# Minibinder mutations at an N-acetyltransferase interface

The target is UDP-4-amino-4,6-dideoxy-N-acetyl-beta-L-altrosamine N-acetyltransferase from Bacillaceae.

Target sequence: MSIFNRVMLKDMTEADLPLVLSWRNKDHVRNMMYNNDIITIEQHVKWFETIQKSPTSLAKVFYVDERPYGVVNIHQIDHNNYTCEWGIYIGEENTPAGLGTVMGYLAIQYIFYELRLKKIHAEVLAFNQQSYYYHKKMGFEQKDVLKKHIRPDGTFIDTIVFSLTITQWEQQREAIQTKIEQKFKENHLQ

Starting binder: MTKEEIVARLEEYREIFPGNAALEEMRKRVEEHAEQESTPEENEEMARAVDRAFWRQQGPPQQ

Co-folded model of the target and the binder:
């Protein structure tokens, strides 16, 4: 049974919010965000209600074998220019290597073929080497550096802007799919 | 989206994250925008900037 029969993206609902908040406030997630404060449940609920009403935002939860593992956020959806921005993370700790790649593959397939967009932008904090490497591996191209964003703690951070077009994705997606299938065959998730 | 609607939306965001420096800076930009004549396209650009400042408060998370 292919790993792709065991994974899915489901719409985020209010029932997901306690779990998603617990992930968001873990150091490995929180410290990689523009806003690195601890988020309260009240703020989290209001944020979710706001994005849920927006026609330019979507939030999904990534499942493996019916268990939730991560978040896919898609925002700034622009149907005139066929672009969006994304942000994704695995919230669970100590997960099998490569789950982030599976989640990203599903999200990119959804964005290009179900939402029918043509370009994905991503913002990566300049010090976040793991995310930088991840985006390069998924076929994104670095396009810009945004200087001196201010965080709530008063420090400044630089941001790397990546993009991925549907044309670039179509050149690489089969190789990425094959690597996923080989990786999870070896990891014995079945 | 009208200038009044942009202001109202930003004020909702500022209530969720009170005292936030990025949203306070956005407030200044929206006030300057409201004082000037603007096209519908310029209003939409401001609205998207306001939404991006809000999005950055809790997403997109960095992988």
């Amino acid at each position: 049974m292919s790993i792709f029969n065991r994974v899915m993206l489901k719409d985020m609902t209010e029932a997901d919010l306690p779990l998603v908040l617990s992930w968001r406030n873990k150091d490995h997630v929180r410290n990689m965000m523009y806003n690195n404060d601890i988020i309260t449940i009240e703020q989290h609920v209001k944020w979710f209600e706001t994005i849920q009403k927006s026609p330019t935002s979507l939030a999904k939860v990534f499942y493996v074998d019916e268990r939730p593992y991560g978040v896919v956020n898609i925002h700034q959806i622009d149907h005139n220019n066929y672009t969006c921005e994304w942000g994704i993370y695995i919230g669970e700790e100590n997960t099998p290597a490569g789950l982030g790649t599976v989640m990203g593959y599903l999200a990119i397939q959804y964005i290009f073929y179900e939402l029918r967009l043509k370009k994905i932008h991503a913002e990566v904090l300049a010090f976040n080497q793991q995310s930088y490497y991840y985006h390069k591996k998924m076929g994104f191209e670095q396009k810009d550096v945004l200087k001196k964003h201010i965080r709530p703690d008063g420090t400044f951070i630089d941001t790397i802007v990546f993009s991925l077009t549907i044309t670039q994705w179509e050149q690489q997606r089969e190789a990425i799919q094959t690597k996923i299938e080989q990786k999870f065959k070896e990891n014995h998730l079945q | 989206m009208t200038k009044e609607e942009i202001v109202a939306r930003l004020e909702e965001y500022r209530e969720i994250f009170p005292g936030n420096a990025a949203l306070e800076e956005m407030r200044k930009r929206v006030e300057e925008h409201a004082e000037q004549e603007s096209t519908p396209e310029e209003n939409e650009e401001m609205a998207r900037a306001v939404d991006r400042a809000f999005w950055r408060q809790q997403g997109p998370p960095q992988q």

All structures and binding outcomes here are computed predictions, untested by experiment.

## The tail and its groove

The first trial makes N20W and Q63E. The binder's Asn20 grazes target Asn35, while its terminal Gln63 contacts target Tyr134 and hydrogen-bonds through its backbone to Ile88 and Ser131. When introduced into this binder, the pair impairs predicted binding. Trp20 meets target Asn35 and Pro152, but Glu63 loses both bonds, perhaps because extra negative charge suits this groove poorly.

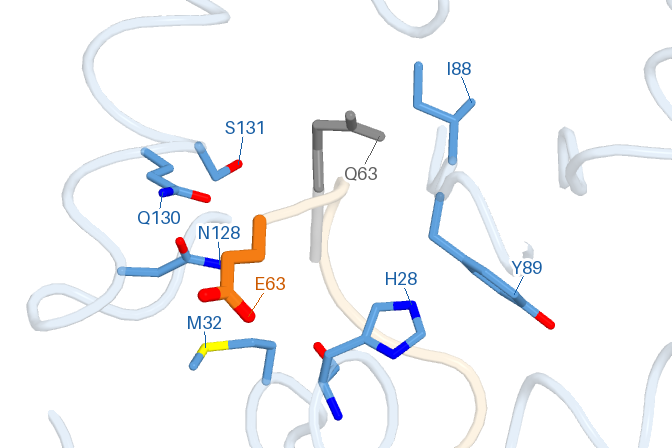
Q63E near target Ile88 and Ser131, with the old side chain gray, the new orange and target residues blue. The close-ups each come from a single predicted structure, whose polar contacts are dashed; the text follows the consensus of the predictions, so the two can differ.

Next, Q63I comes with I16N in helix 1, where Ile16 touches target Gln43 and Lys46. Swap these in and the binder ends up weaker in the model. Ile63 finds target Ile88, Gly100 and Tyr134, but the backbone bonds these positions made to Gln43, Ile88 and Ser131 disappear, which may outweigh the new packing.

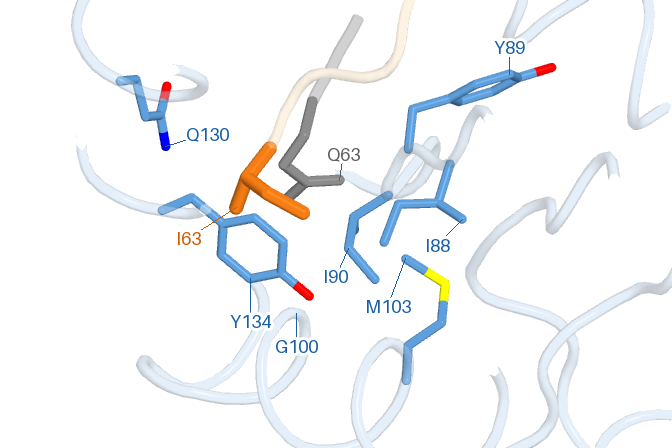
Q63I beside target Ile88, Gly100 and Tyr134.

## Helix 3 and nearby loops

Q58E and P60G alter Gln58 in helix 3, hydrogen-bonded to target His44, and Pro60 in the tail, resting against target Gly87. Compared with the parent sequence, the variant is predicted to bind tighter, and both mutations carry forward. Glu58 keeps the His44 bond and adds a backbone bond to target Arg24, while the binder's Phe54 and Trp55 backbones bond to target Trp47. Glycine's flexibility may let the helix settle, though neither mutation is tested alone.

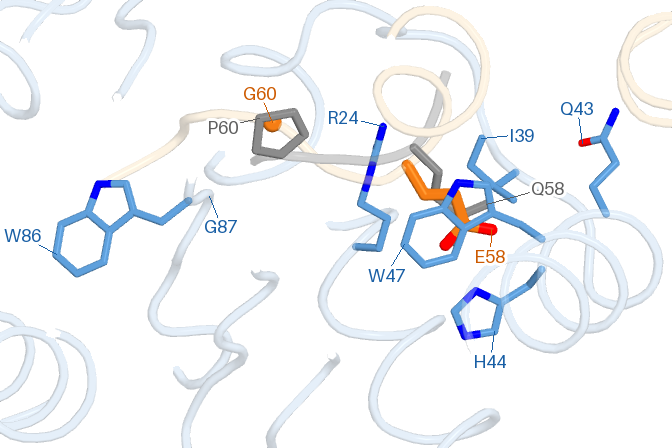
Q58E and P60G with target Arg24, His44, Trp47 and Gly87.

F54Y and Q57E change Phe54, against target Trp47 and Thr50, and Gln57, bonded to target Arg24 and Asn35. Together they impair modelled binding. The binder shifts, and although Tyr54 keeps its neighbours, both positions lose their hydrogen bonds. Glutamate lacks glutamine's side-chain donor, which may matter beside Asn35.

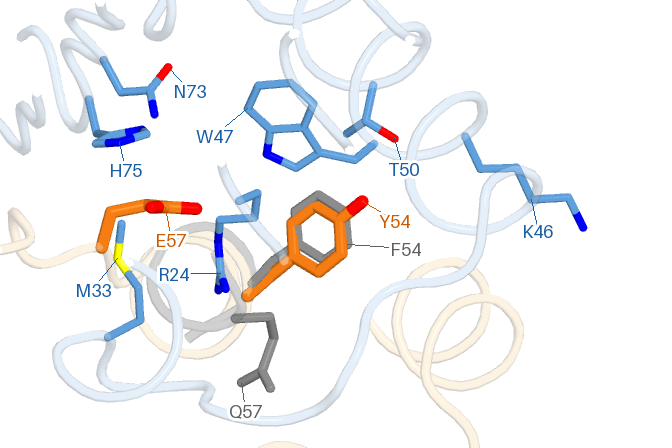
Q57E and F54Y near target Arg24, Trp47 and Thr50, with the old binder overlaid on the new pose.

P18Y and R48Q replace residues that only brush target Gln43 and Gln76, respectively. With these swapped in, the binder is expected to bind much like the parent sequence, which stays. Tyr18 finds no lasting partner and Gln48 makes a backbone bond to Gln76, so both side chains seem peripheral.

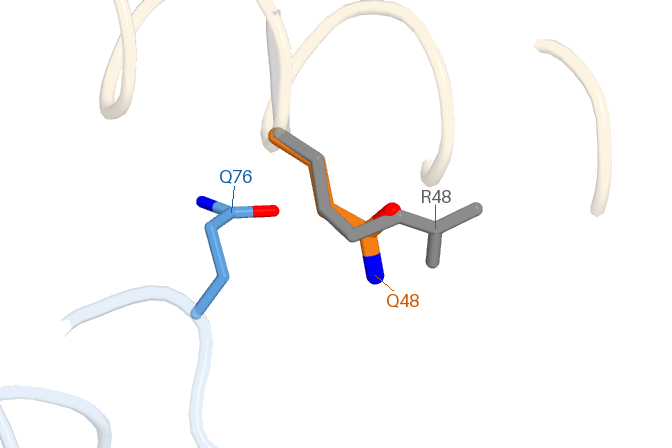
R48Q beside target Gln76.

R52M and R56Q replace arginines that form salt bridges with target Glu85 and Glu123. So, variant versus parent sequence: predicted binding is about the same, and neither mutation is kept. Met52 lies against target His75 and Gln76, and Gln56 against Tyr34 and His149, possibly offsetting the lost charge pairs.

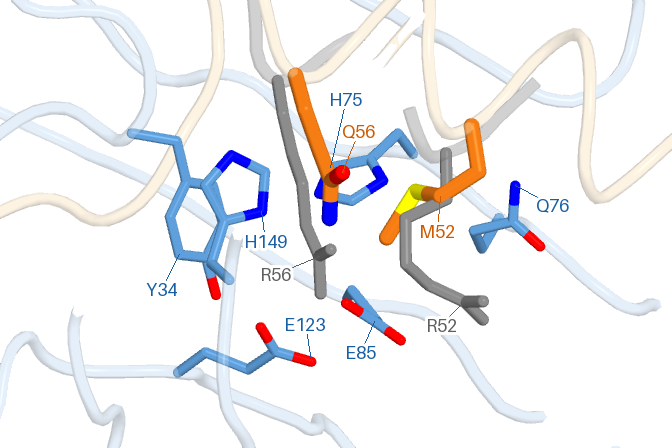
R52M and R56Q with target Tyr34, His75, Glu85 and Glu123.

F17T and G59L alter two loops, where Phe17 contacts target Gln43 and Trp47, and Gly59 skims Met33, Trp47 and Asn73. Introducing them greatly impairs predicted binding. Thr17 makes little contact, Leu59 reaches target Tyr34, Glu123 and Leu125, and the binder moves, losing its backbone bonds to Trp47. The missing ring, the added bulk or both could be responsible.

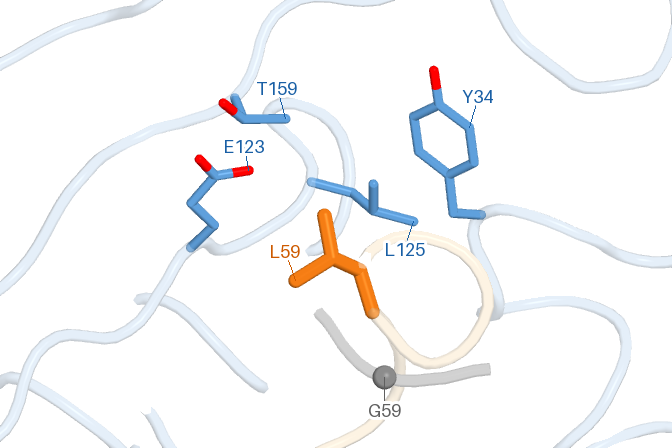
G59L near target Tyr34, Glu123 and Leu125, with the old binder overlaid on the new pose.

## The C-terminal residues

Q62A and Q63I change Gln62, lying among target Val29, Met32, Met33 and Tyr89, and Gln63, backbone-bonded to target Ile88 and Ser131. Swap them in and the binder ends up stronger in the prediction, so both join the parent sequence. Ile63 takes over that hydrophobic patch and keeps the Ile88 bond, while Ala62's backbone bonds to target Glu123 and Ser131. Since Q63I fared worse alongside I16N, its value may depend on context, such as a small neighbour.

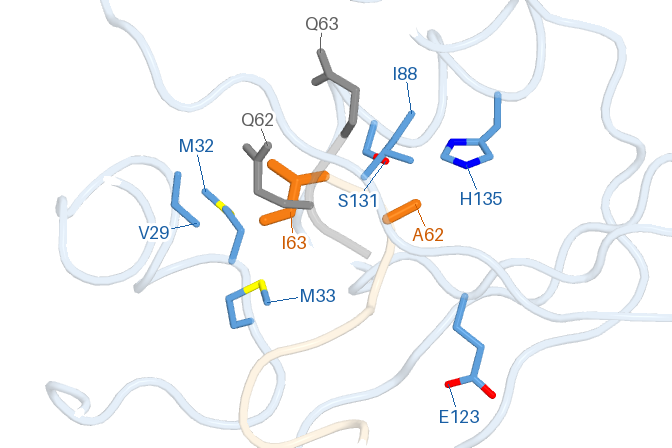
Q62A and Q63I among target Val29, Met32, Met33 and Ile88.

## Around target Trp47 and along the tail

W55N and I63D replace Trp55, against target Trp47, Asn73 and His75, and the newly placed Ile63. Against the parent sequence, this variant is predicted to bind more weakly. Asn55 retains only His75, and Asp63 gives up target Val29, Met32, Met33 and the Ile88 bond. As with Glu63, an acid seems ill suited to this nonpolar site.

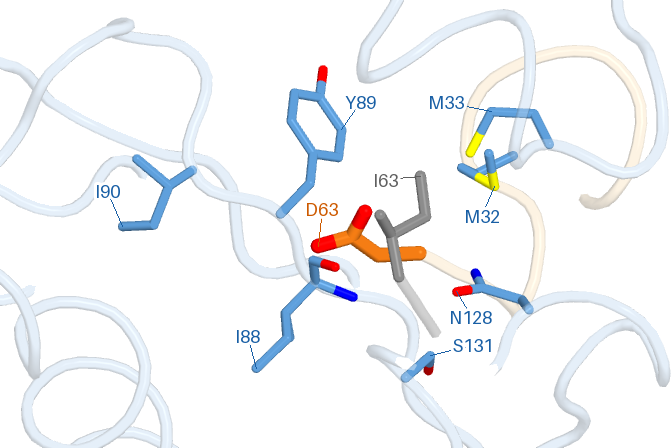
I63D near target Met32, Tyr89 and Ser131.

W55V revisits that tryptophan, alongside R29K in helix 2, where Arg29 has no persistent target partner. These mutations have little effect on computed binding and are not retained. Lys29 stays uninvolved, while Val55 preserves the contact with target His75 and the backbone bond to Trp47, suggesting the large ring is dispensable.

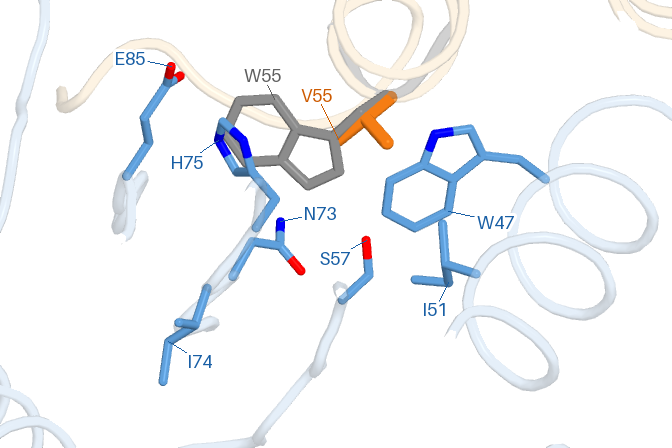
W55V with target Trp47, Asn73 and His75.

E58F and P61M change Glu58, bonded to target His44, and Pro61, whose target neighbours include Met33, Tyr34 and Glu123. With both swapped in, predicted binding ends up weaker. Phe58 stays beside His44 but cannot hydrogen-bond to it, and Met61 moves to target Trp86, Gly87 and Ile88. The backbone bonds to Trp47 also vanish, so the helix is probably less well seated.

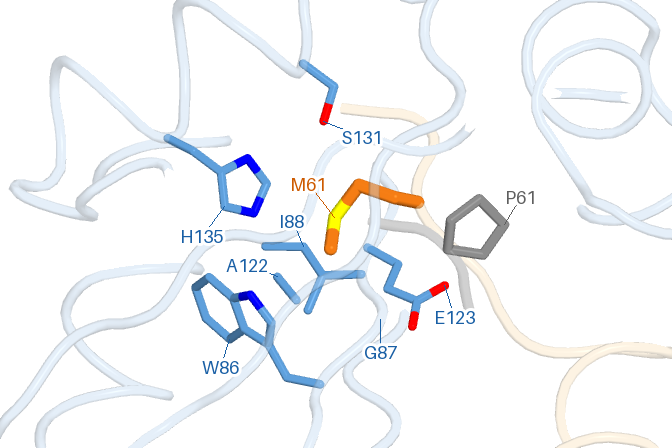
P61M beside target Trp86, Ile88 and His135.

F17Y and W55E alter two binder aromatics that touch target Trp47. Variant and parent sequence bind about equally in the model, so the parent stays. Tyr17 contacts only target Gln43. Glu55 keeps the backbone bond to Trp47 and adds hydrogen bonds to target Ser57 and Gln76, plausibly compensating for lost ring packing.

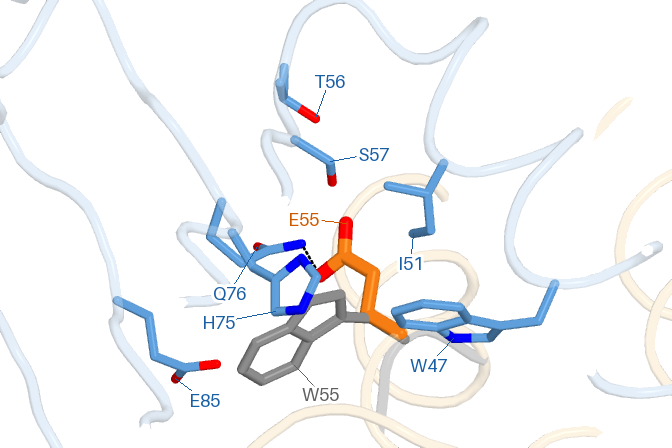
W55E with target Trp47, Ser57 and Gln76.

E58Q and G60L revert the partner of target His44 and enlarge Gly60, which lightly contacts target Met33, Tyr34 and Gly87. In this binder they severely impair predicted binding. Gln58 still bonds to His44 and Leu60 meets Tyr34, but the backbone bonds to target Arg24 and Trp47 go. This undoes the gains seen with Q58E and P60G, again without separating charge from flexibility.

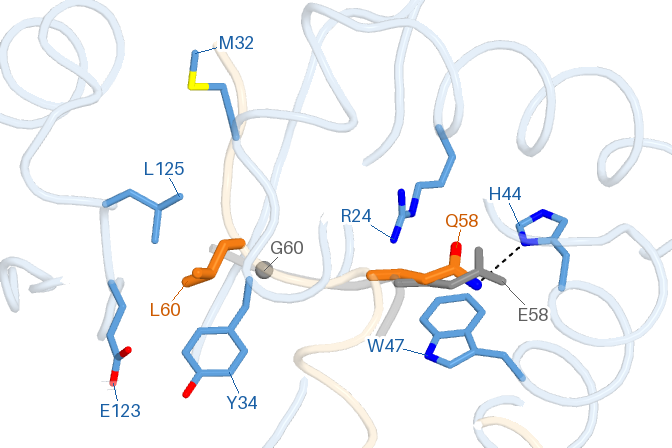
E58Q and G60L near target Tyr34, His44 and Trp47.

Q57W and E58F put aromatics in place of side chains bonded to target Asn35 and His44. Swap them in and the modelled binder ends up far weaker. The rings still touch those partners, but both side-chain hydrogen bonds are lost, along with the backbone bonds to target Trp47. Bulk apparently cannot replace this polar network.

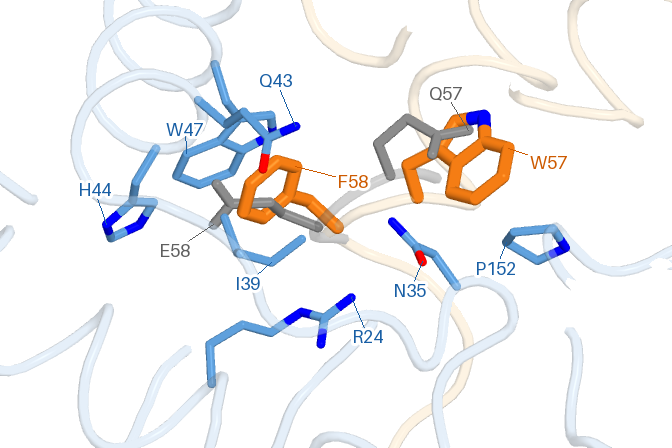
E58F and Q57W with target Arg24, Asn35, His44 and Pro152.

## Helix 1 and the adjoining loop

E12F and F17Y change Glu12, which has no stable target contact, and Phe17, against target Gln43 and Trp47. Relative to the parent sequence, the variant is predicted to bind tighter, and both are kept. Phe12 merely grazes target Thr50 and Tyr17 retains only Gln43, so their own contacts do not explain the gain. Elsewhere, binder Asn20 and Ala22 pick up target Pro152, which may help.

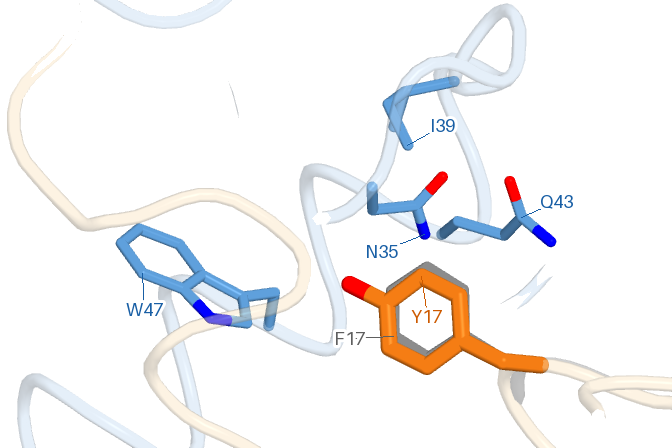
F17Y near target Gln43 and Trp47.

## The whole interface

The best design carries E12F, F17Y, Q58E, P60G, Q62A and Q63I, and is predicted to bind far better than the start, with a confidently modelled interface.

Final binder: MTKEEIVARLEFYREIYPGNAALEEMRKRVEEHAEQESTPEENEEMARAVDRAFWRQEGGPAI

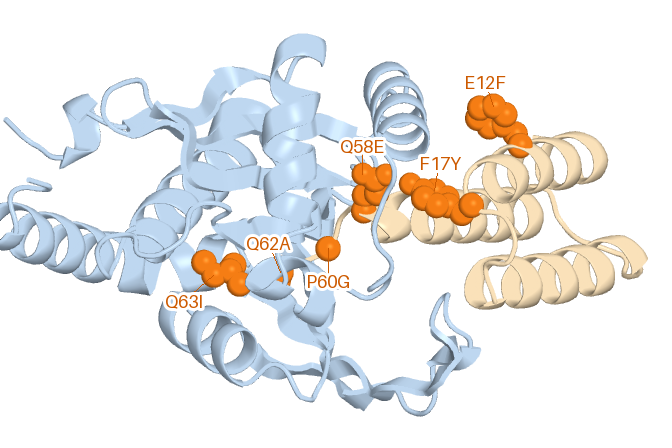
The final complex, with the target pale blue, the binder pale orange and side chains that differ from the start as orange spheres.

The predictions favor a binder anchored by the end of helix 3 and the tail, though paired mutations leave individual contributions uncertain. In the helix, that means polar Gln57 and Glu58 facing target Arg24, Asn35 and His44, with the backbone at binder positions 54 and 55 bonded to target Trp47. In the tail, it means glycines at 59 and 60, proline at 61, a small residue at 62 and a hydrophobic one at 63, backbone-bonded to target Ile88. Binder positions 12 and 17 accept aromatics, while 18, 29, 48, 52, 55 and 56 tolerate some variation. The predictions argue against acids at 57 or 63, aromatics at 57 or 58, and bulk at 59 or 60.